The surface this antibody covers lies on the calponin-homology domain of human Rho guanine nucleotide exchange factor 7. It combines a helical stretch of nonpolar and charged side chains, the proline-rich loop that follows, and a second loop with exposed backbone. No binding measurements enter this account; every structure and effect is a prediction.

The target sequence is: MNSAEQTVTWLITLGVLESPKKTISDPEGFLQASLKDGVVLCRLLERLLPGTIEKVYPEPRSESECLSNIREFLRGCGASLRLELLFPPSQPPQHLVTTILLSASTFDANDLYQGQNFNKVLSSLVTLNKVTA

The starting antibody Fv is: VH: QVQLVQSGAEVKKPGASVKVSCKASGYTRTIYLINWMRQAPGQGLEWMGWIRIIRGYTTYADKFQGRVTFTLDTSISTAYMELSRLRSDDTAVYYCARLVFVPGSTDLVIDIWGQGTLVTVSS VL: DVVMTQSPLSLPVTLGQPASISCRSSQSVVDSYGDNLLHWYLQKPGQSPQLLIYLASNRFSGVPDRFSGSGSGTDFTLKISRVEAEDVGVYYCMQMLQGRITFGQGTKLEIK

Here is the predicted structure of the unmutated complex.
């Protein structure tokens, strides 16, 4: 299974992405289309890191609402990273967790919405999957 | 609206322990840490440590290490601070305070404090 | 530990006049993001502390615009442009670098 197939399976298993009705011939294209409005991403982060998502358009009706949702996901990732860096547990610092969260926050909203650099989005999701494994 | 409601005042003898509760009322998923502070009569604020809501990780100020324990009961949205081997100079008002993000931001602030709990330690 | 030193410790002010409170840290309180992790609180008589200014200069929601904060690194100032009766209380600076919190000694503002 390639990274896109694994990511689709993971998101469906988490219950943040609906199972498709037909066989997926292009997992990467399906994933980009499914994530484009930012709603699935916000559900994902709320499942992984409760309380990080503040405002979501659950049925966005414009490009700006979709971009707002994607940016809310990215803000939530950055906020979680900030919390880990500023208030580390008493145990030794967890550099792996910090590195993973930093990697997950490296794409911008148009990498997803316009599809210009979807490999960055996919890399971020693969990284987030590793944090939950 | 989120509020932090603390348990009532306590009078203790030296050598005893005290456990102060701090209950978040309202929806609590935006609280990331509970800080504990104290303030002796006529004195300034002194930080005692914090507990993370997720996983319950703690950090204690050096002065209190070994005497203080923070715990959570997430089923009732309540944090606890227990201070043992009390002395008369532990007489203070004890506060809990929440750490949250500023809305729409990655900036972290301590915005809401509990009403305070007076603990009096006297023979 | 980062030591926070406030001056003055007692600040009698005539109503309507400006007030200024200094806070100095024993080391820089700038984090890896470049933010000054320095905050200002007011504790009114008989009340819990309330947040006024966060990250040195940002006014918290609901705080009157007569309050302002400035400074960077180790030297910080809280200013009140025109003191009102409701401003009476003890002002604290607080730093939270690396998740370890220390407060200044407090500045008691009184109307004279």
């Amino acid at each position: 299974m390639n990274s896109a197939e694994q990511t689709v399976t993971w998101l469906i298993t988490l219950g943040v992405l609906e199972s498709p009705k037909k066989t997926i011939s292009d997992p990467e294209g399906f994933l980009q289309a499914s994530l484009k409005d930012g709603v699935v991403l916000c559900r994902l982060l709320e499942r992984l890191l409760p309380g990080t998502i503040e405002k979501v358009y659950p049925e966005p009706r414009s490009e700006s609402e979709c971009l707002s949702n994607i940016r809310e996901f990215l803000r939530g990732c950055g906020a979680s990273l900030r919390l880990e860096l500023l208030f580390p547990p008493s145990q030794p610092p967890q550099h792996l967790v910090t590195t993973i969260l930093l990697s997950a926050s490296t794409f911008d909203a148009n990498d997803l919405y316009q599809g210009q650099n979807f490999n960055k989005v996919l890399s971020s999701l693969v990284t987030l999957n590793k944090v939950t494994a | 609206q989120v509020q932090l409601v603390q348990s009532g005042a306590e009078v203790k003898k030296p050598g005893a322990s005290v456990k102060v509760s701090c209950k978040a009322s309202g929806y609590t998923r935006t609280i990331y840490l509970i800080n504990w502070m104290r303030q002796a009569p006529g004195q300034g604020l002194e930080w005692m440590g914090w507990i993370r809501i997720i996983r319950g990780y703690t950090t204690y100020a050096d002065k209190f290490q070994g005497r203080v324990t923070f715990t959570l009961d997430t089923s009732i949205s309540t944090a606890y601070m227990e201070l043992s081997r009390l002395r008369s100079d532990d007489t203070a008002v004890y506060y809990c305070a929440r750490l949250v993000f500023v809305p729409g931001s990655t900036d972290l602030v301590i915005d809401i404090w509990g009403q305070g709990t007076l603990v009096t330690v006297s023979s | 530990d980062v030591v926070m030193t406030q001056s003055p410790l007692s600040l009698p002010v005539t109503l309507g006049q400006p007030a200024s409170i200094s806070c100095r840290s024993s080391q820089s309180v700038v984090d890896s993001y470049g933010d000054n992790l320095l905050h200002w609180y007011l504790q009114k008589p008989g009340q819990s502390p309330q947040l006024l200014i966060y990250l040195a200069s940002n006014r918290f929601s609901g705080v009157p615009d007569r309050f302002s904060g400035s400074g960077s690194g180790t030297d910080f100032t809280l200013k009140i442009s025109r003191v009102e009766a409701e401003d009476v209380g003890v002002y604290y600076c607080m730093q939270m670098l690396q998740g370890r919190i220390t407060f200044g000694q407090g500045t008691k503002l009184e109307i004279k």

Heavy- and light-chain residues carry the prefixes H: and L:, and target residues carry none. Numbering runs sequentially along each chain.

In the starting model, the target's Phe87 sits among H:Leu33, H:Trp50, H:Leu99, H:Leu108 and L:Met96. Arg82, on the helix, forms salt bridges with H:Asp107, L:Asp31 and L:Asp35, while CDR-H1 meets the loop around Gly51. Each variant is made from, and compared with, the current lead, initially this design.

The first variant changes L:Tyr33 to Asp in CDR-L1, and the predicted effect is negative. The tyrosine lies against Arg82 and Leu85, offering a broad surface that a short carboxylate probably cannot replace. The aspartate cannot be placed reliably, so its contacts are unknown.

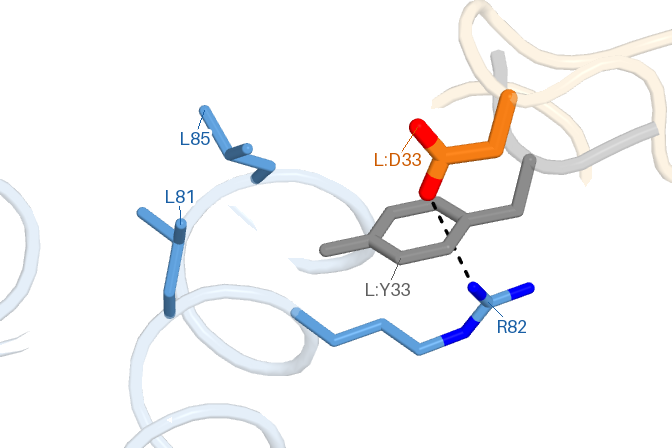
L:Tyr33 to Asp is shown near Leu81, Arg82 and Leu85, with the old side chain gray, the new one orange and target residues blue. In every panel, a dashed line is a polar contact in that particular model; the text counts only contacts that most of the models share.

Mutating H:Phe101 to Trp in CDR-H3 leaves the prediction about level. Phenylalanine rests on Ala79; the larger indole also reaches Thr52 and Leu83 and hydrogen-bonds to the Ala79 backbone. However, H:Tyr32 leaves Leu83 and H:Arg52 loses its bond to the Phe87 backbone, which may cancel the benefit. Phenylalanine stays.

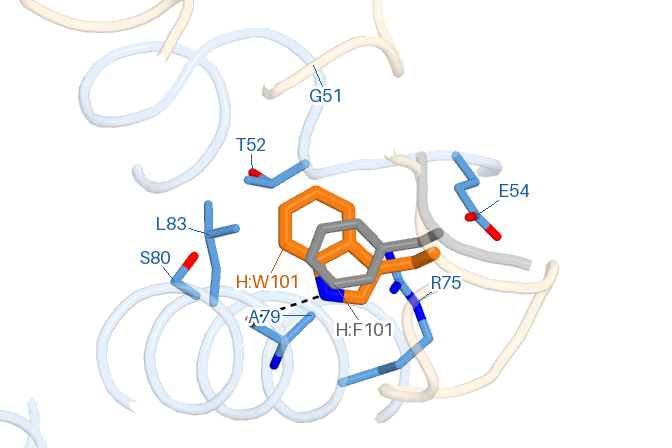
H:Phe101 to Trp is shown with Thr52, Ala79 and Leu83.

In CDR-L3, L:Gln98 to Ile gives a predicted loss. Both side chains only graze Leu86 and Pro88, so local contacts explain little. Elsewhere, CDR-H1 gains bonds to the Pro50 backbone while H:Leu108 loses its packing against Arg82 and Leu86, suggesting an indirect cost.

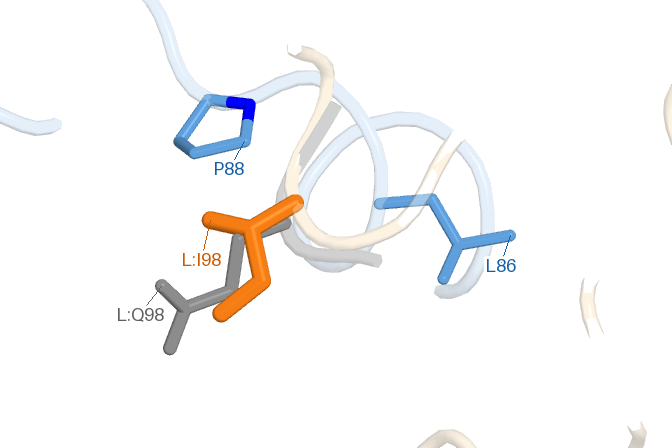
L:Gln98 to Ile is shown beside Leu86 and Pro88.

The next variant pairs H:Thr106 to Ile with L:Gln98 to Lys, for a slight predicted gain. In CDR-H3, isoleucine keeps threonine's contacts with Gly78 and Ala79 and extends to Arg82, whereas the lysine merely brushes Leu86. Extra nonpolar surface against the helix is a plausible cause, but the two contributions cannot be separated. Both mutations enter the current lead.

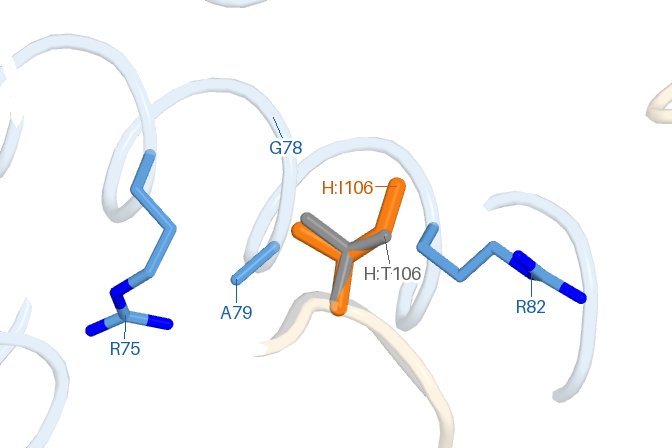
H:Thr106 to Ile is shown with Arg75, Gly78, Ala79 and Arg82.

With H:Val102 to Lys in CDR-H3, the predicted effect is neutral. Either residue makes only glancing contact with Glu54, and the added positive charge forms no salt bridge there. Although H:Arg29 gains bonds to Glu46 and the Ile53 backbone, the current lead stands.

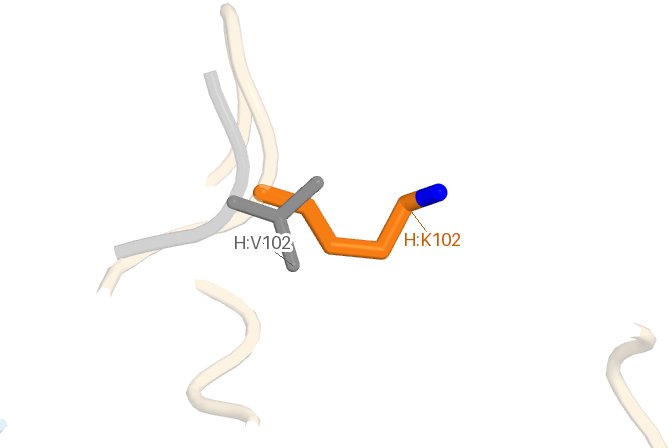
H:Val102 to Lys is shown, with no target residue near enough to draw.

Changing H:Trp50 to Met in CDR-H2 has a negative predicted effect. Methionine still touches Phe87, but in this background a flexible chain may support that ring less well than a flat indole. The cost could also be indirect: H:Tyr32 and H:Arg52 both lose contact with Leu83, and the hydrogen bonds to Gly51 rearrange.

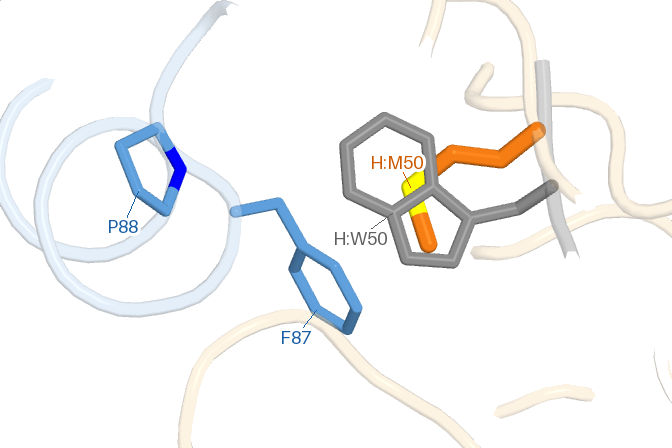
H:Trp50 to Met is shown next to Phe87 and Pro88.

In CDR-H1, H:Tyr32 to Gln produces a predicted gain. Tyrosine hydrogen-bonds to the backbone of Gly51 and Thr52 and lies against Gly51 and Leu83. Glutamine retains the Gly51 bond and the Leu83 contact, and H:Arg29 gains a salt bridge to Glu46. A smaller polar side chain may fit this loop more comfortably while still satisfying its backbone. This variant becomes the current lead.

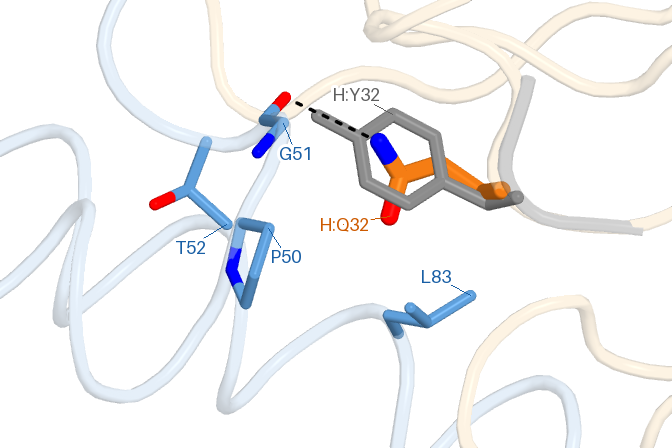
H:Tyr32 to Gln is shown with Pro50, Gly51, Thr52 and Leu83.

Combining H:Leu33 to Val in CDR-H1 with H:Thr59 to Lys in CDR-H2 makes little predicted difference. Valine, like leucine, contacts Phe87, while the lysine finds no stable partner where threonine skimmed Pro88. Phe87 gains H:Arg52 as a packing neighbor but loses H:Leu108 and L:Met96, perhaps an even exchange. Neither mutation is kept.

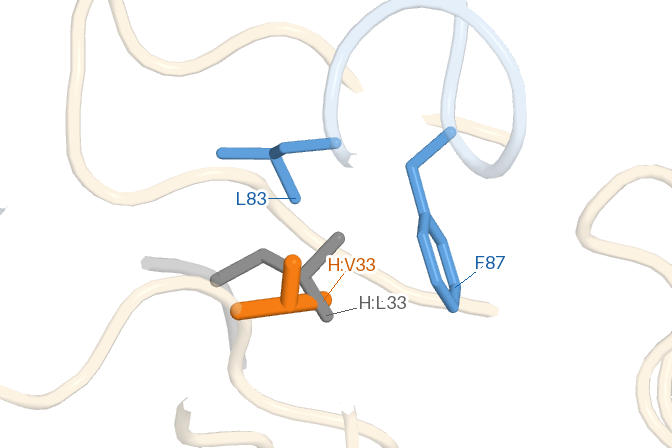
H:Leu33 to Val is shown beside Leu83 and Phe87.

H:Arg52 to Val in CDR-H2, made together with L:Met96 to Trp in CDR-L3, is predicted to be neutral. Valine gives up arginine's packing on Leu83, salt bridge to Glu84 and bond to the Phe87 backbone, and H:Asp107 loses its bridge to Arg82. Tryptophan takes over methionine's contact with Phe87. Its larger surface might compensate, or the lost polar bonds might be worth little; the pair cannot tell us which. The current lead is unchanged.

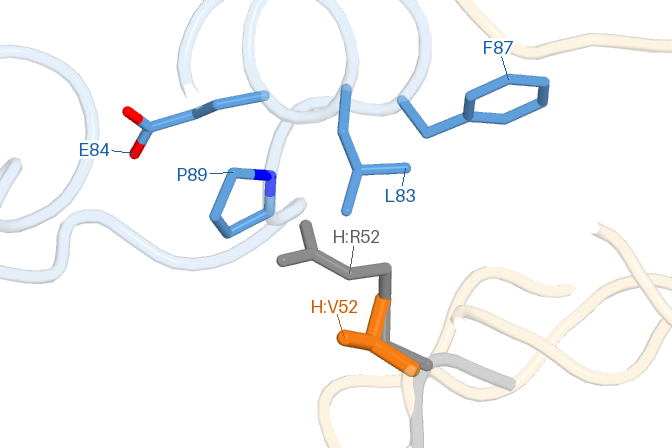
H:Arg52 to Val is shown with Leu83, Glu84, Phe87 and Pro89.

Mutating H:Leu33 to Tyr leads to a predicted loss. Tyrosine reaches Leu83 as well as Phe87, but H:Arg52 loses its Leu83 contact and its bond to the Phe87 backbone, and H:Tyr57 leaves Pro89. Despite new contacts elsewhere, the ring may crowd a site that accommodates leucine or valine.

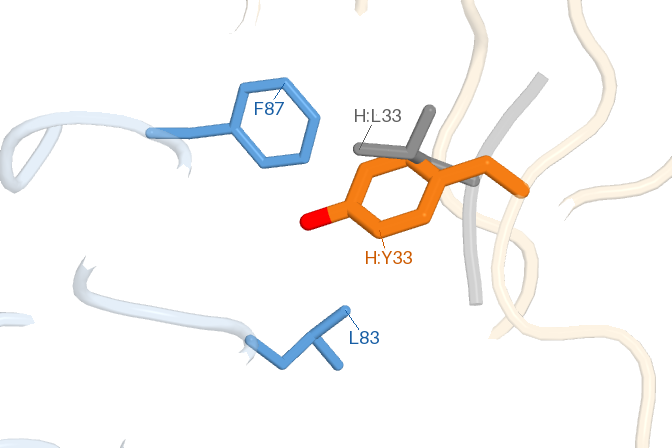
H:Leu33 to Tyr is shown beside Leu83 and Phe87.

For H:Gln32 to His, the prediction hardly moves. Histidine keeps the Leu83 contact and rests against Gly51 instead of hydrogen-bonding to it. This suggests that being polar and smaller than tyrosine matters more than that particular bond. Glutamine is retained.

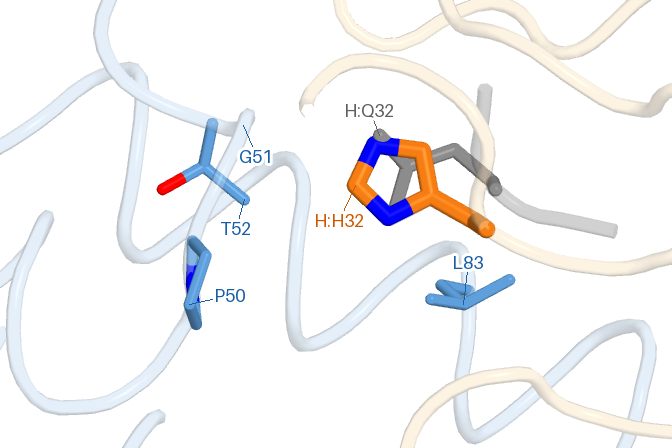
H:Gln32 to His is shown with Pro50, Gly51, Thr52 and Leu83.

When the mutation is L:Tyr33 to Phe, the predicted effect is probably negative. Both rings lie against Arg82 and Leu85, and the contacts do not explain why removing the hydroxyl should matter.

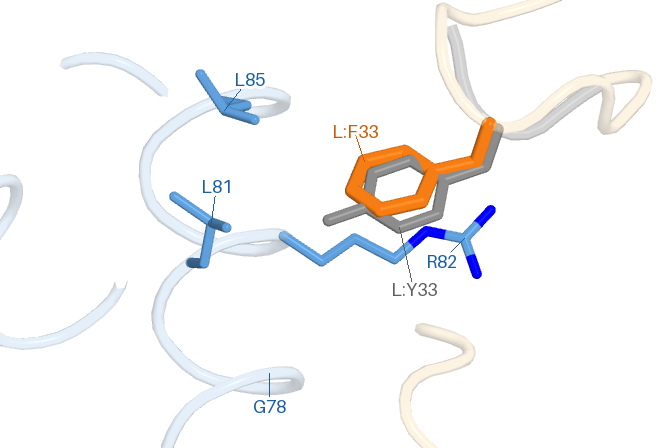
L:Tyr33 to Phe is shown with Gly78, Leu81, Arg82 and Leu85.

L:Tyr33 to Asp, now made in the current lead, yields a predicted loss. Here the aspartate forms a salt bridge with Arg82, but the ring's packing against Arg82 and Leu85 disappears, and H:Ile106 leaves Gly78. With aspartates already around Arg82, another charge probably adds less than the ring provides.

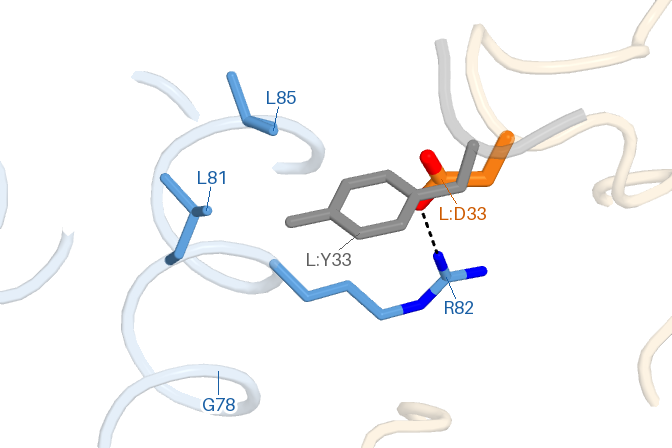
L:Tyr33 to Asp is shown with Gly78, Leu81, Arg82 and Leu85.

In CDR-H3, H:Leu108 to Pro has a positive predicted effect. Leucine contacts Leu83 and Phe87, whereas proline sits against Arg82 and Leu86. Meanwhile H:Phe101 reaches Leu83, and the H:Ile106 backbone hydrogen-bonds to Arg82. Proline restricts backbone rotation and may hold the loop in a shape that suits the helix. The mutation joins the current lead.

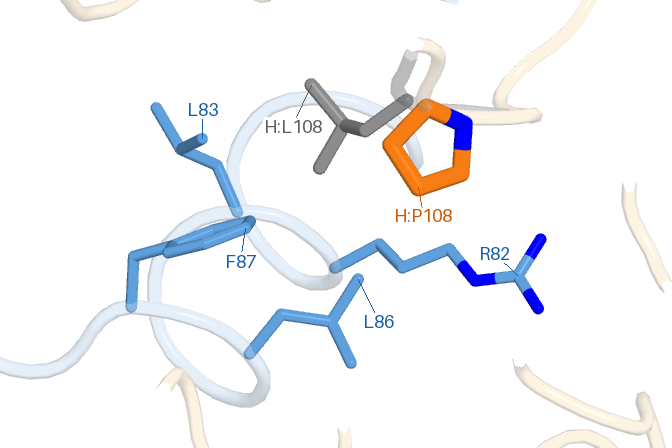
H:Leu108 to Pro is shown with Arg82, Leu83, Leu86 and Phe87.

Pairing H:Arg29 to Ile in CDR-H1 with H:Trp50 to Met brings no appreciable predicted change. Isoleucine scarcely reaches the target, giving up arginine's bonds to Glu46 and the Ile53 backbone, while methionine maintains contact with Phe87. New bonds from H:Arg55 to Glu84 and H:Tyr57 to Gln94 may compensate. Since the methionine alone is unfavorable in an earlier lead, its effect may depend on context. Neither mutation is adopted.

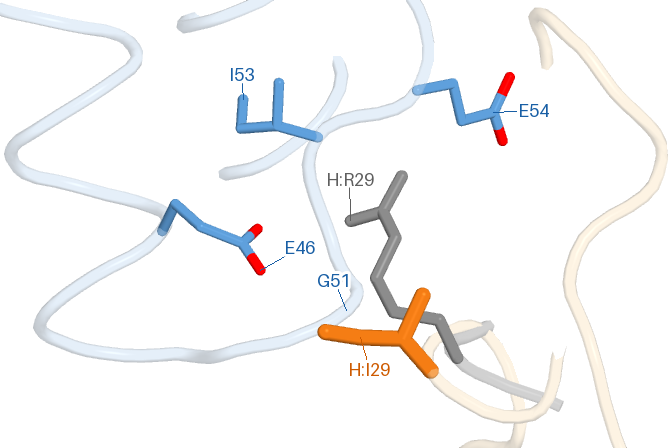
H:Arg29 to Ile is shown with Glu46, Gly51, Ile53 and Glu54.

The best design overall carries H:Tyr32 to Gln, H:Thr106 to Ile, H:Leu108 to Pro and L:Gln98 to Lys. Its predicted gain over the start is large, and its interface is modeled with moderate confidence.

Its sequence is: VH: QVQLVQSGAEVKKPGASVKVSCKASGYTRTIQLINWMRQAPGQGLEWMGWIRIIRGYTTYADKFQGRVTFTLDTSISTAYMELSRLRSDDTAVYYCARLVFVPGSIDPVIDIWGQGTLVTVSS VL: DVVMTQSPLSLPVTLGQPASISCRSSQSVVDSYGDNLLHWYLQKPGQSPQLLIYLASNRFSGVPDRFSGSGSGTDFTLKISRVEAEDVGVYYCMQMLKGRITFGQGTKLEIK

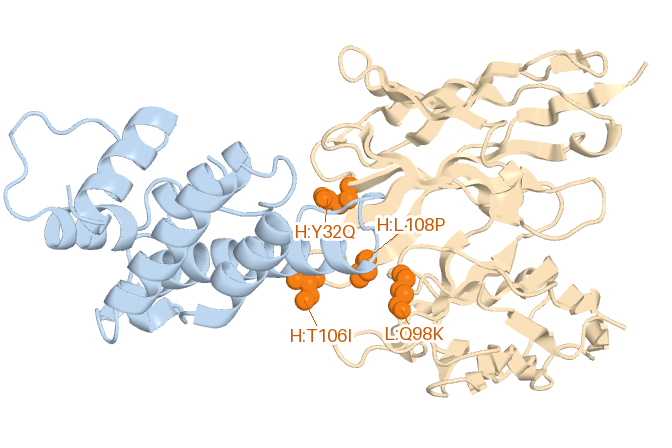
The whole final complex is shown with the target pale blue, the binder pale orange and the side chains that differ from the start as orange spheres.

Against this target, the predictions favor a binder that surrounds both Arg82 and Phe87. Arg82 takes carboxylates from H:Asp107, L:Asp31 and L:Asp35, plus an aromatic ring at L:33, probably best as tyrosine. Phe87 takes nonpolar neighbors, with a modest aliphatic residue at H:33 and tryptophan the safer choice at H:50. Along the helix, proline is favored at H:108, and isoleucine at H:106 has support only in combination with L:Lys98. At the Gly51 loop, H:32 does best with a medium-sized polar residue, glutamine or histidine.

The predictions argue against trading the L:33 ring for a negative charge, enlarging H:33 to tyrosine, or placing isoleucine at L:98. They also caution against judging a mutation by its new contacts alone, since its neighbors may lose as much as it gains.